# Mutating a nanobody against RNA exonuclease 4-like

The target is RNA exonuclease 4-like, from Bilateria.

Target sequence: MDCEMVGVGEQGKQSVLARVSLVNQFGNCIYDKYVKPLEPVTDYRTSVSGIRPEDIANGEDFKTVQKEVYDIVSPKNRILVGHALRNDLRVLILDHIIPKSRIRDTAIYFKKMLKGKTPSLKRLTSQLLGANIQCGEHDSVQDAKAAMMLYTMYKKKWSQRKRKLNNQLLNK

Starting nanobody, numbered sequentially along the chain: EVQLVESGGGLVQAGESLRLSCAASGSISNIYLMGWYRQPPGKQREGVAAILWFGITSYAESVKGRFAISKANAKNTVYLQMNSLRPEDTAVYYCKVRTPSGEYWGQGTQVTVSS

Predicted complex (target, then binder):
Amino acid sequence: MDCEMVGVGEQGKQSVLARVSLVNQFGNCIYDKYVKPLEPVTDYRTSVSGIRPEDIANGEDFKTVQKEVYDIVSPKNRILVGHALRNDLRVLILDHIIPKSRIRDTAIYFKKMLKGKTPSLKRLTSQLLGANIQCGEHDSVQDAKAAMMLYTMYKKKWSQRKRKLNNQLLNK
Amino acid sequence: EVQLVESGGGLVQAGESLRLSCAASGSISNIYLMGWYRQPPGKQREGVAAILWFGITSYAESVKGRFAISKANAKNTVYLQMNSLRPEDTAVYYCKVRTPSGEYWGQGTQVTVSS
Repeated sequence: MDCEMVGVGEQGKQSVLARVSLVNQFGNCIYDKYVKPLEPVTDYRTSVSGIRPEDIANGEDFKTVQKEVYDIVSPKNRILVGHALRNDLRVLILDHIIPKSRIRDTAIYFKKMLKGKTPSLKRLTSQLLGANIQCGEHDSVQDAKAAMMLYTMYKKKWSQRKRKLNNQLLNK
Repeated sequence: EVQLVESGGGLVQAGESLRLSCAASGSISNIYLMGWYRQPPGKQREGVAAILWFGITSYAESVKGRFAISKANAKNTVYLQMNSLRPEDTAVYYCKVRTPSGEYWGQGTQVTVSS
């Protein structure tokens, strides 16, 4: 899963959902919707988000998109994969609904593996997949696919790391 | 301009029950989520329970099976039924509402569970 956001409110500071894309485990797009914010957009952030006024004008209702995304990701056997998913889930208002045990965040996993700052999806994709993304405006379908490819490549090690981290948190 | 008023907190013994209420008023248009958070003594605020506008609920693992969130749609009111209370449930409990205009918090209500 990946989201694109636009700015609302004073100086465009508040981020709201403008696009959400989901791909399956093979990287095929299964959901891709633009979302019409209920507040006036004050900053489309087009140079990064790729969102334009016409995308928003024809966008889907937020409640409809939220429910559809929930229905796709809620089955108990599904794992949600993405990069820096906390903000994406927050703008979907699903950040307290989807159990952490069903989330796989490439930003969190590779931050520890690379022993540094939170790595960008662009950097991970270049270094580990040999592919270039985000060479201009972001595309949430492409970004979701890149995150899935990174997860698939490392998922065996990921499962072992996930158990170890959970055991460390439980030792409080 | 949304106002949230919590009630139902107090002092109880371990194993007893409390019911928290939160009434939303003011400029309420579309409510996406209503929920309960708590701040234990000396700790950061943590999520307890939430309910989406289409009725899906979520609970923190520590309260699952003991707490139940519900809402009265006609009154814009959310409830937290807290059963089998433990000393570690002692906290200030906050109501939260998410709307298109943003996120709103109540003043908090103290819940104290004595052993």

Every structure and binding outcome described here is a computational prediction, not a measurement.

## CDR2 and CDR3

Round 1 makes p.Ile56Leu in the binder's CDR2, and the variant ranks worse than the starting design. Neither can be placed reliably on the target, so no contacts explain the difference. Ile56 stays.

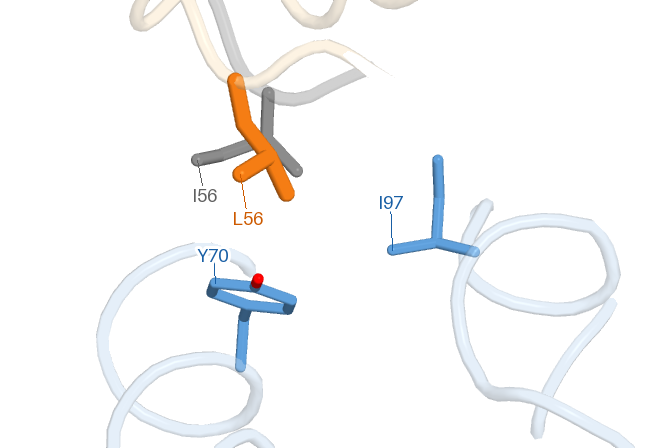
The p.Ile56Leu mutation, with the old side chain in gray, the new one in orange, and target residues Tyr70 and Ile97 in blue. Each close-up shows one of several predicted models, with close polar atoms joined by dashes; some don't hold up in repeat predictions, and the text doesn't count them.

In round 2, p.Ser58Ala in CDR2 leaves predicted affinity about the same. Ala58 rests against target Ile97, but the starting design offers no trustworthy pose for comparison. The mutation is not kept.

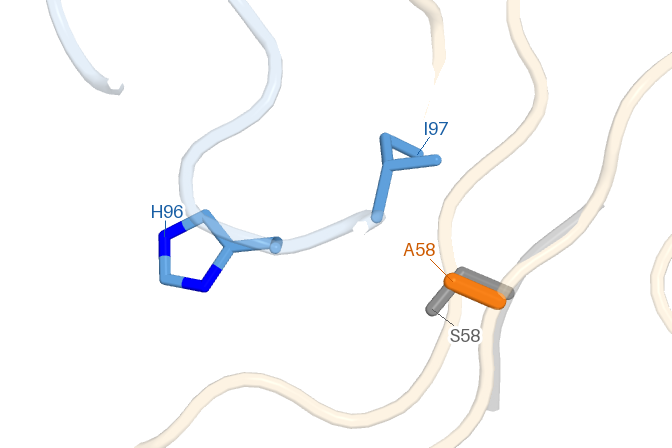
The p.Ser58Ala mutation beside target His96 and Ile97.

Round 3 introduces p.Gly102Arg in CDR3, and the result is expected to be a stronger binder. Where glycine has no side chain, arginine forms a salt bridge with Glu39 in a target loop. This charge pair plausibly helps settle a previously uncertain binding mode, and the variant becomes the best design so far.

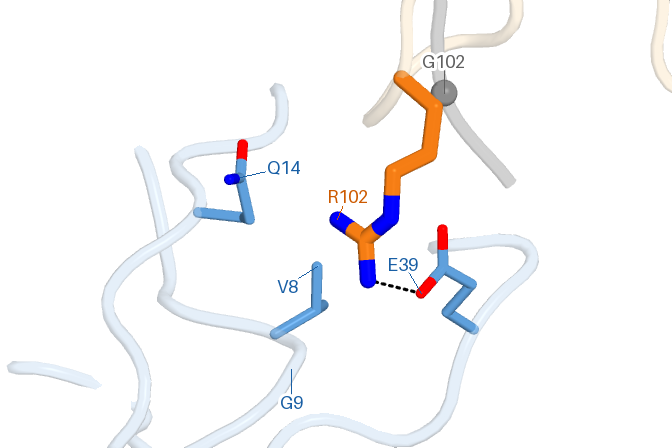
The p.Gly102Arg mutation with target Val8, Gly9, Gln14 and Glu39.

With p.Arg98Val in CDR3, round 4 ranks worse. Binder Arg98 forms a salt bridge with target Asp95, lies against Ile93 and hydrogen-bonds to the backbone of Arg90, despite that residue's nearby positive charge. Valine's short, nonpolar side chain can make neither polar interaction, which may be why the variant has no dependable pose. Arg98 is retained.

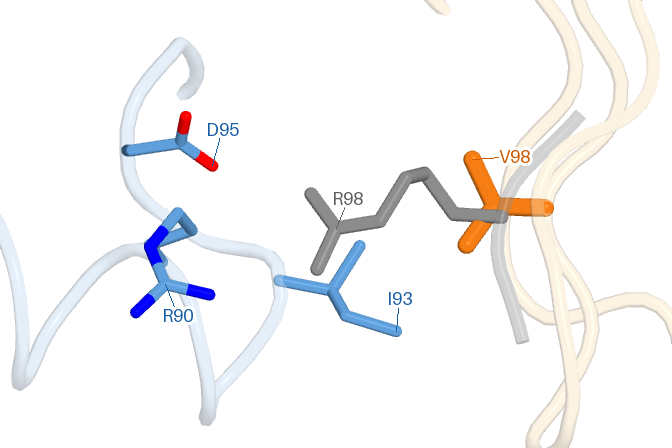
The p.Arg98Val mutation with target Arg90, Ile93 and Asp95.

Round 5 tests p.Phe54Ile in CDR2, and predicted affinity is lower. Phe54 lies against Lys67 and Tyr70 on a target helix, whereas with isoleucine the binder's placement becomes uncertain. Both side chains are hydrophobic, so the broad, flat shape of the ring probably matters. Phe54 stays.

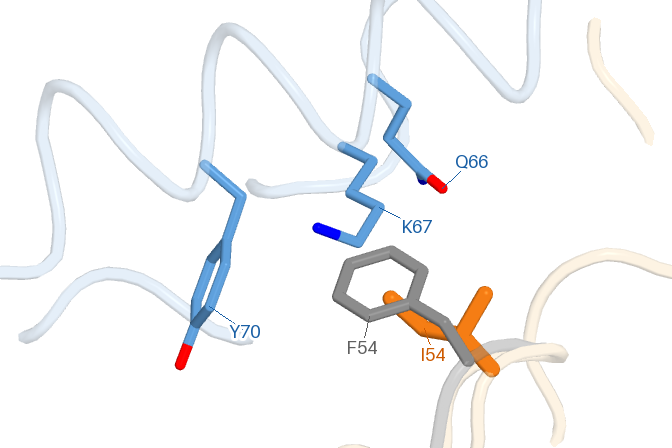
The p.Phe54Ile mutation near target Gln66, Lys67 and Tyr70.

## CDR1 beside target Lys63 and Ile93

In round 6, p.Asn30Asp in CDR1 raises predicted affinity. Asn30 touches target Leu38, while the similarly sized aspartate forms a salt bridge with target Lys63. The added negative charge is the likely source of the gain, and Asp30 joins Arg102 in the best design so far.

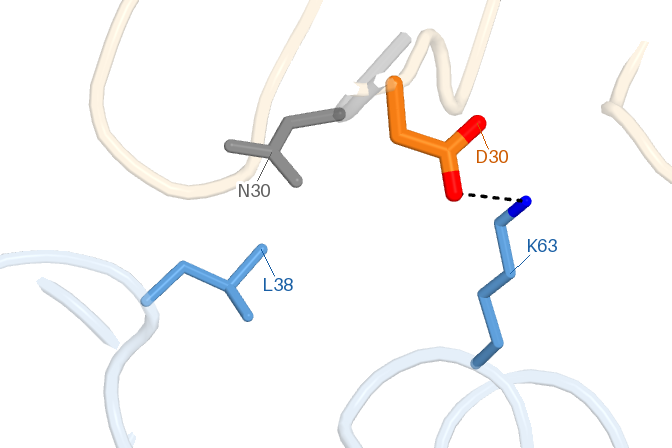
The p.Asn30Asp mutation with target Leu38 and Lys63.

Round 7, p.Leu33Gln in CDR1, ranks about level with that design. Both side chains contact target Ile93, suggesting that glutamine's methylene groups can stand in for leucine here. With nothing gained, Leu33 remains.

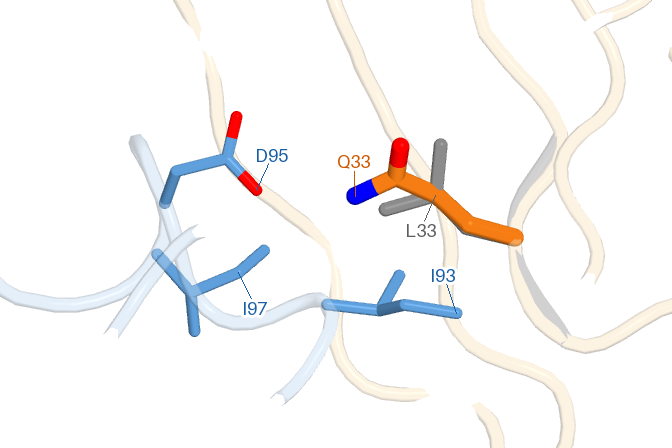
The p.Leu33Gln mutation near target Ile93, Asp95 and Ile97.

## CDR2 and CDR3 against the target's helix and loops

Round 8 makes p.Phe54Glu, and the variant is expected to be a far weaker binder. Glu54 still touches target Lys67, but forms no salt bridge with it and loses the ring's contact with Tyr70. Elsewhere, binder Leu52 gains contact with target Gln66, while binder Asp30, Trp53 and Pro100 lose their respective interactions with target Lys63, Lys67 and Phe62. Together with round 5, this suggests that the aromatic ring helps seat the whole interface, and that a nearby lysine does not guarantee a good site for an acid. The mutation is dropped.

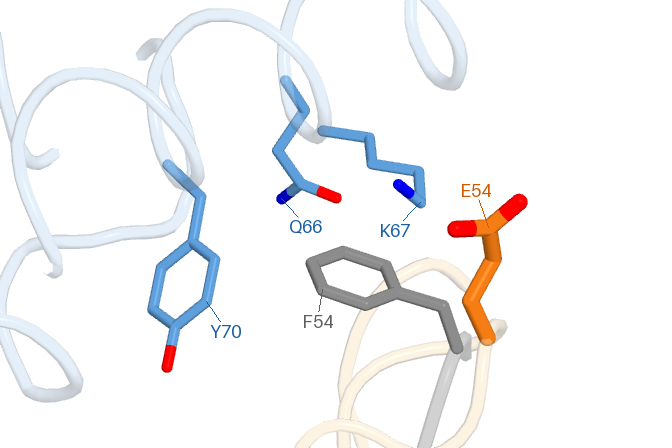
The p.Phe54Glu mutation near target Gln66, Lys67 and Tyr70.

Round 9 repeats p.Ile56Leu, now with Asp30 and Arg102 present, and it ranks worse. Either isomer contacts target Tyr70, but binder Trp53 loses its packing against target Lys67 as framework Tyr37 picks up a contact with target His96. Moving the side chain's branch point outward may shift how CDR2 sits. Leucine is not adopted.

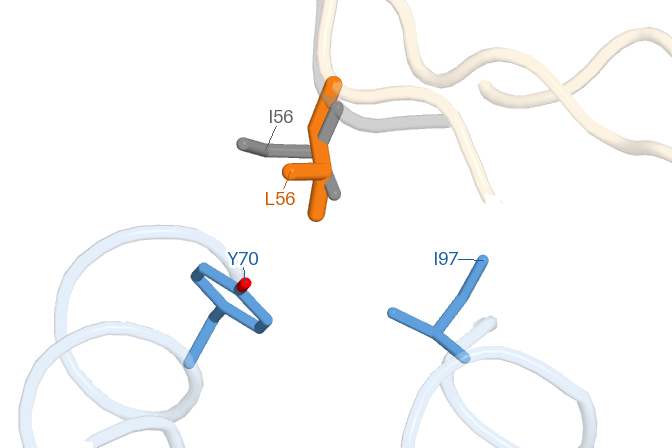
The p.Ile56Leu mutation with target Tyr70 and Ile97.

After p.Pro100Thr in CDR3, round 10 shows lower predicted affinity. Proline touches both Leu38 and Phe62 of the target, while threonine keeps only Phe62. Binder Asp30 also trades its salt bridge with target Lys63 for contact with Leu38. Proline's rigid, nonpolar ring probably suits this hydrophobic patch better, and it is retained.

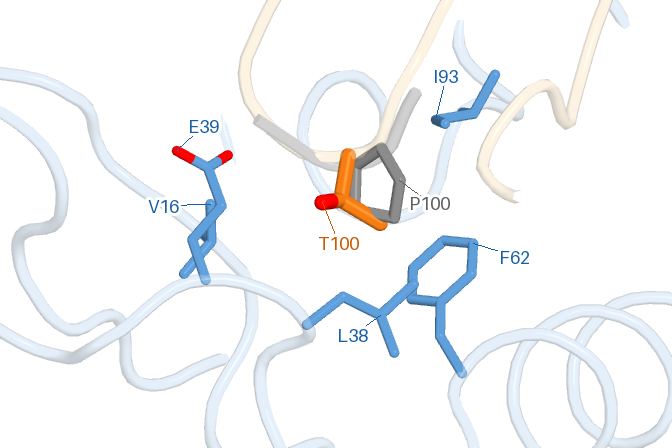
The p.Pro100Thr mutation among target Val16, Leu38, Glu39, Phe62 and Ile93.

Round 11 places p.Leu52Tyr in CDR2, giving what is expected to be a weaker binder. Tyrosine preserves leucine's contact with target Ile97, and also touches Ile93 and hydrogen-bonds to its backbone. These contacts do not explain the decline, although accommodating a bulkier, more polar group may carry a cost. Leu52 stays.

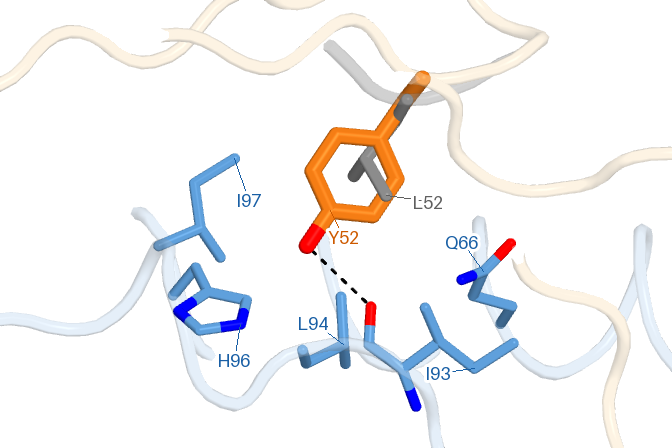
The p.Leu52Tyr mutation with target Gln66, Ile93, Leu94, His96 and Ile97.

In round 12, p.Arg98Lys ranks far worse. In the best design so far, Arg98 lies on target Ile93 and hydrogen-bonds to the Arg90 backbone, but with lysine no reliable complex emerges. Since both valine and lysine fall short, the position appears to need arginine's reach and its flat, hydrogen-bonding guanidinium group, beyond positive charge alone. Arginine is kept.

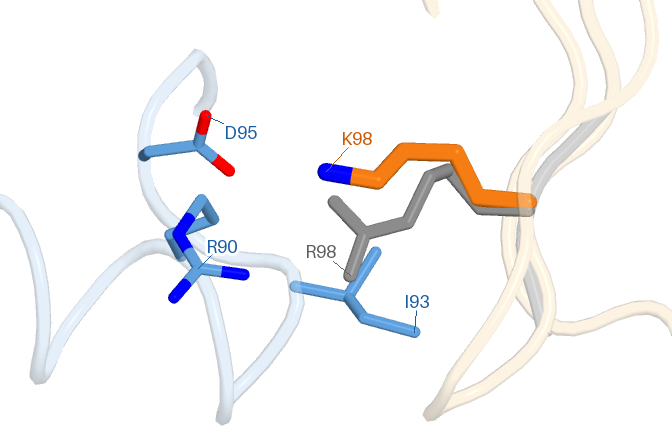
The p.Arg98Lys mutation with target Arg90, Ile93 and Asp95.

Round 13 combines p.Ile56Val and p.Ser58Ala, and predicted affinity is higher. Valine keeps the contact with target Tyr70 and, unlike leucine, shares isoleucine's branching at the beta carbon. Alanine gives up serine's hydrogen bond to the backbone of target His96 but still touches Ile97. Smaller side chains may let CDR2 fit more comfortably. Neither mutation can take the credit alone, because the neutral result for p.Ser58Ala in round 2 comes from a different background. Both are carried forward.

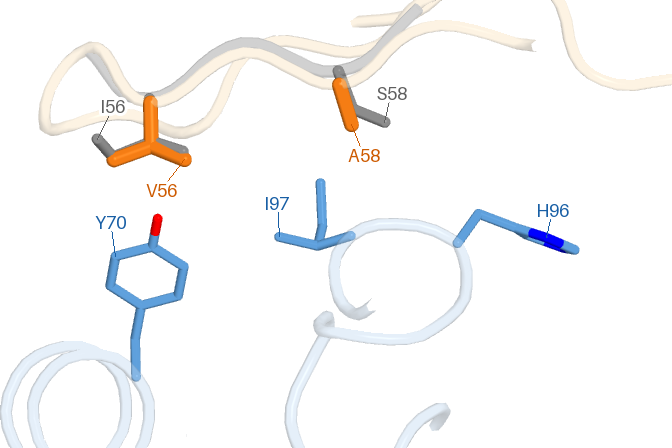
The p.Ile56Val and p.Ser58Ala mutations with target Tyr70, His96 and Ile97.

## CDR1 around binder position 32

Round 14 pairs p.Tyr32Gln in CDR1 with the reversion p.Ala58Ser, and the design ranks worse. Gln32 retains tyrosine's contacts with target Phe62, Lys63 and Ile93 but loses Leu38, which binder Asp30 now touches. Ser58 regains its hydrogen bond to the target His96 backbone, while both it and binder Leu33 lose contact with target Ile97. Poorer packing around Ile97 could contribute, but the effects of the two mutations cannot be separated. Neither is kept.

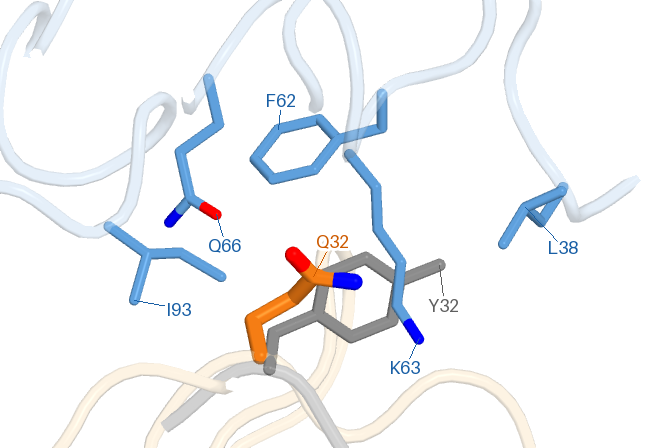
The p.Tyr32Gln mutation among target Leu38, Phe62, Lys63, Gln66 and Ile93.

Round 15 makes p.Tyr32Ala, and this variant is expected to be a stronger binder. Of tyrosine's target partners, alanine keeps only Ile93, giving up Leu38, Phe62 and Lys63. Other binder residues adjust: the Ile31 backbone hydrogen-bonds to target Lys63, Ser101 meets target Glu39, and Asp30 exchanges its Lys63 salt bridge for contact with Leu38. Removing the large ring may allow CDR1 and CDR3 to settle differently, in a way that makes this salt bridge dispensable. Ala32 enters the best design so far.

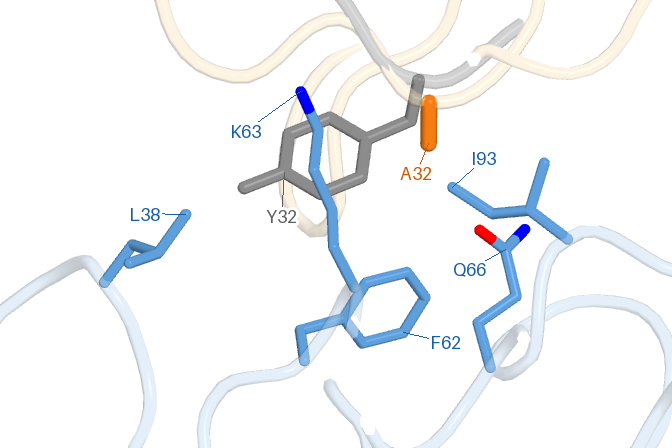
The p.Tyr32Ala mutation among target Leu38, Phe62, Lys63, Gln66 and Ile93.

In round 16, p.Ile28Thr in CDR1 leaves predicted affinity essentially unchanged. Neither residue makes a lasting contact with the target, consistent with that outcome. The backbone of binder Ser29 gains a hydrogen bond to target Lys63, while binder Ala32 loses touch with target Ile93. Ile28 remains.

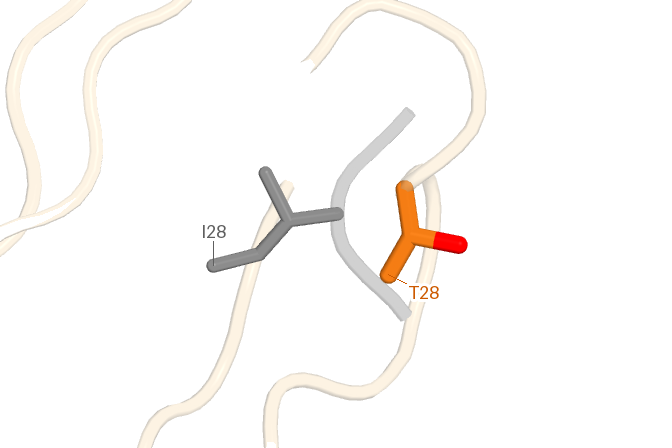
The p.Ile28Thr mutation, with no target residue near enough to be drawn.

## The whole interface

The best design overall comes from round 15 and ranks far better than the start. It carries p.Asn30Asp, p.Tyr32Ala, p.Ile56Val, p.Ser58Ala and p.Gly102Arg, and its interface is predicted with confidence.

Final sequence: EVQLVESGGGLVQAGESLRLSCAASGSISDIALMGWYRQPPGKQREGVAAILWFGVTAYAESVKGRFAISKANAKNTVYLQMNSLRPEDTAVYYCKVRTPSREYWGQGTQVTVSS

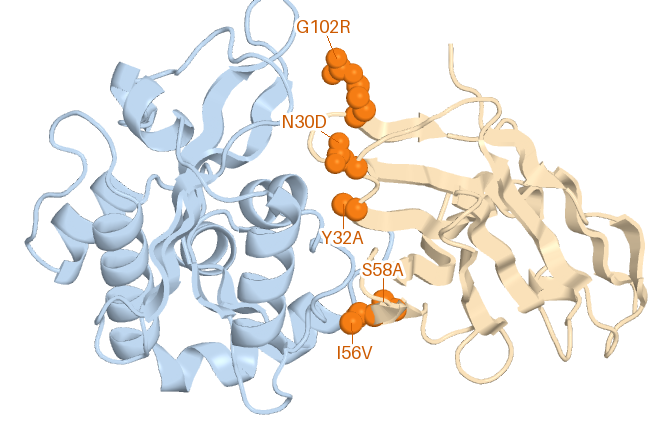
The final complex, with the target in pale blue, the binder in pale orange, and side chains that differ from the start as orange spheres.

Against this target, the predictions favor hydrophobic packing supported by specific polar contacts. In CDR3, they favor arginine at 98 for target Asp95, Ile93 and the Arg90 backbone, proline at 100 for Leu38 and Phe62, and arginine at 102 for Glu39. In CDR2, they favor aromatic Phe54 against target Lys67 and Tyr70, Leu52 against Ile97, and the compact pair Val56 and Ala58 against Tyr70 and Ile97. In CDR1, they favor a small residue at 32 and aspartate at 30, although its salt bridge does not persist. Positions 28 and 33 tolerate the polar replacements tried.

The final model also has binder Trp53 against target Lys63, Gln66 and Lys67, hydrogen bonds from binder Tyr37 and Ser101 to target His96 and Glu39 respectively, and a salt bridge from binder Glu103 to target Arg90. No mutation tests the importance of these residues.

The predictions argue most strongly against lysine at binder position 98 and glutamate at 54. They also disfavor valine at 98, isoleucine at 54, threonine at 100, leucine at 56 and tyrosine at 52. At this site, neither a conservative substitution nor an added contact ensures higher predicted affinity.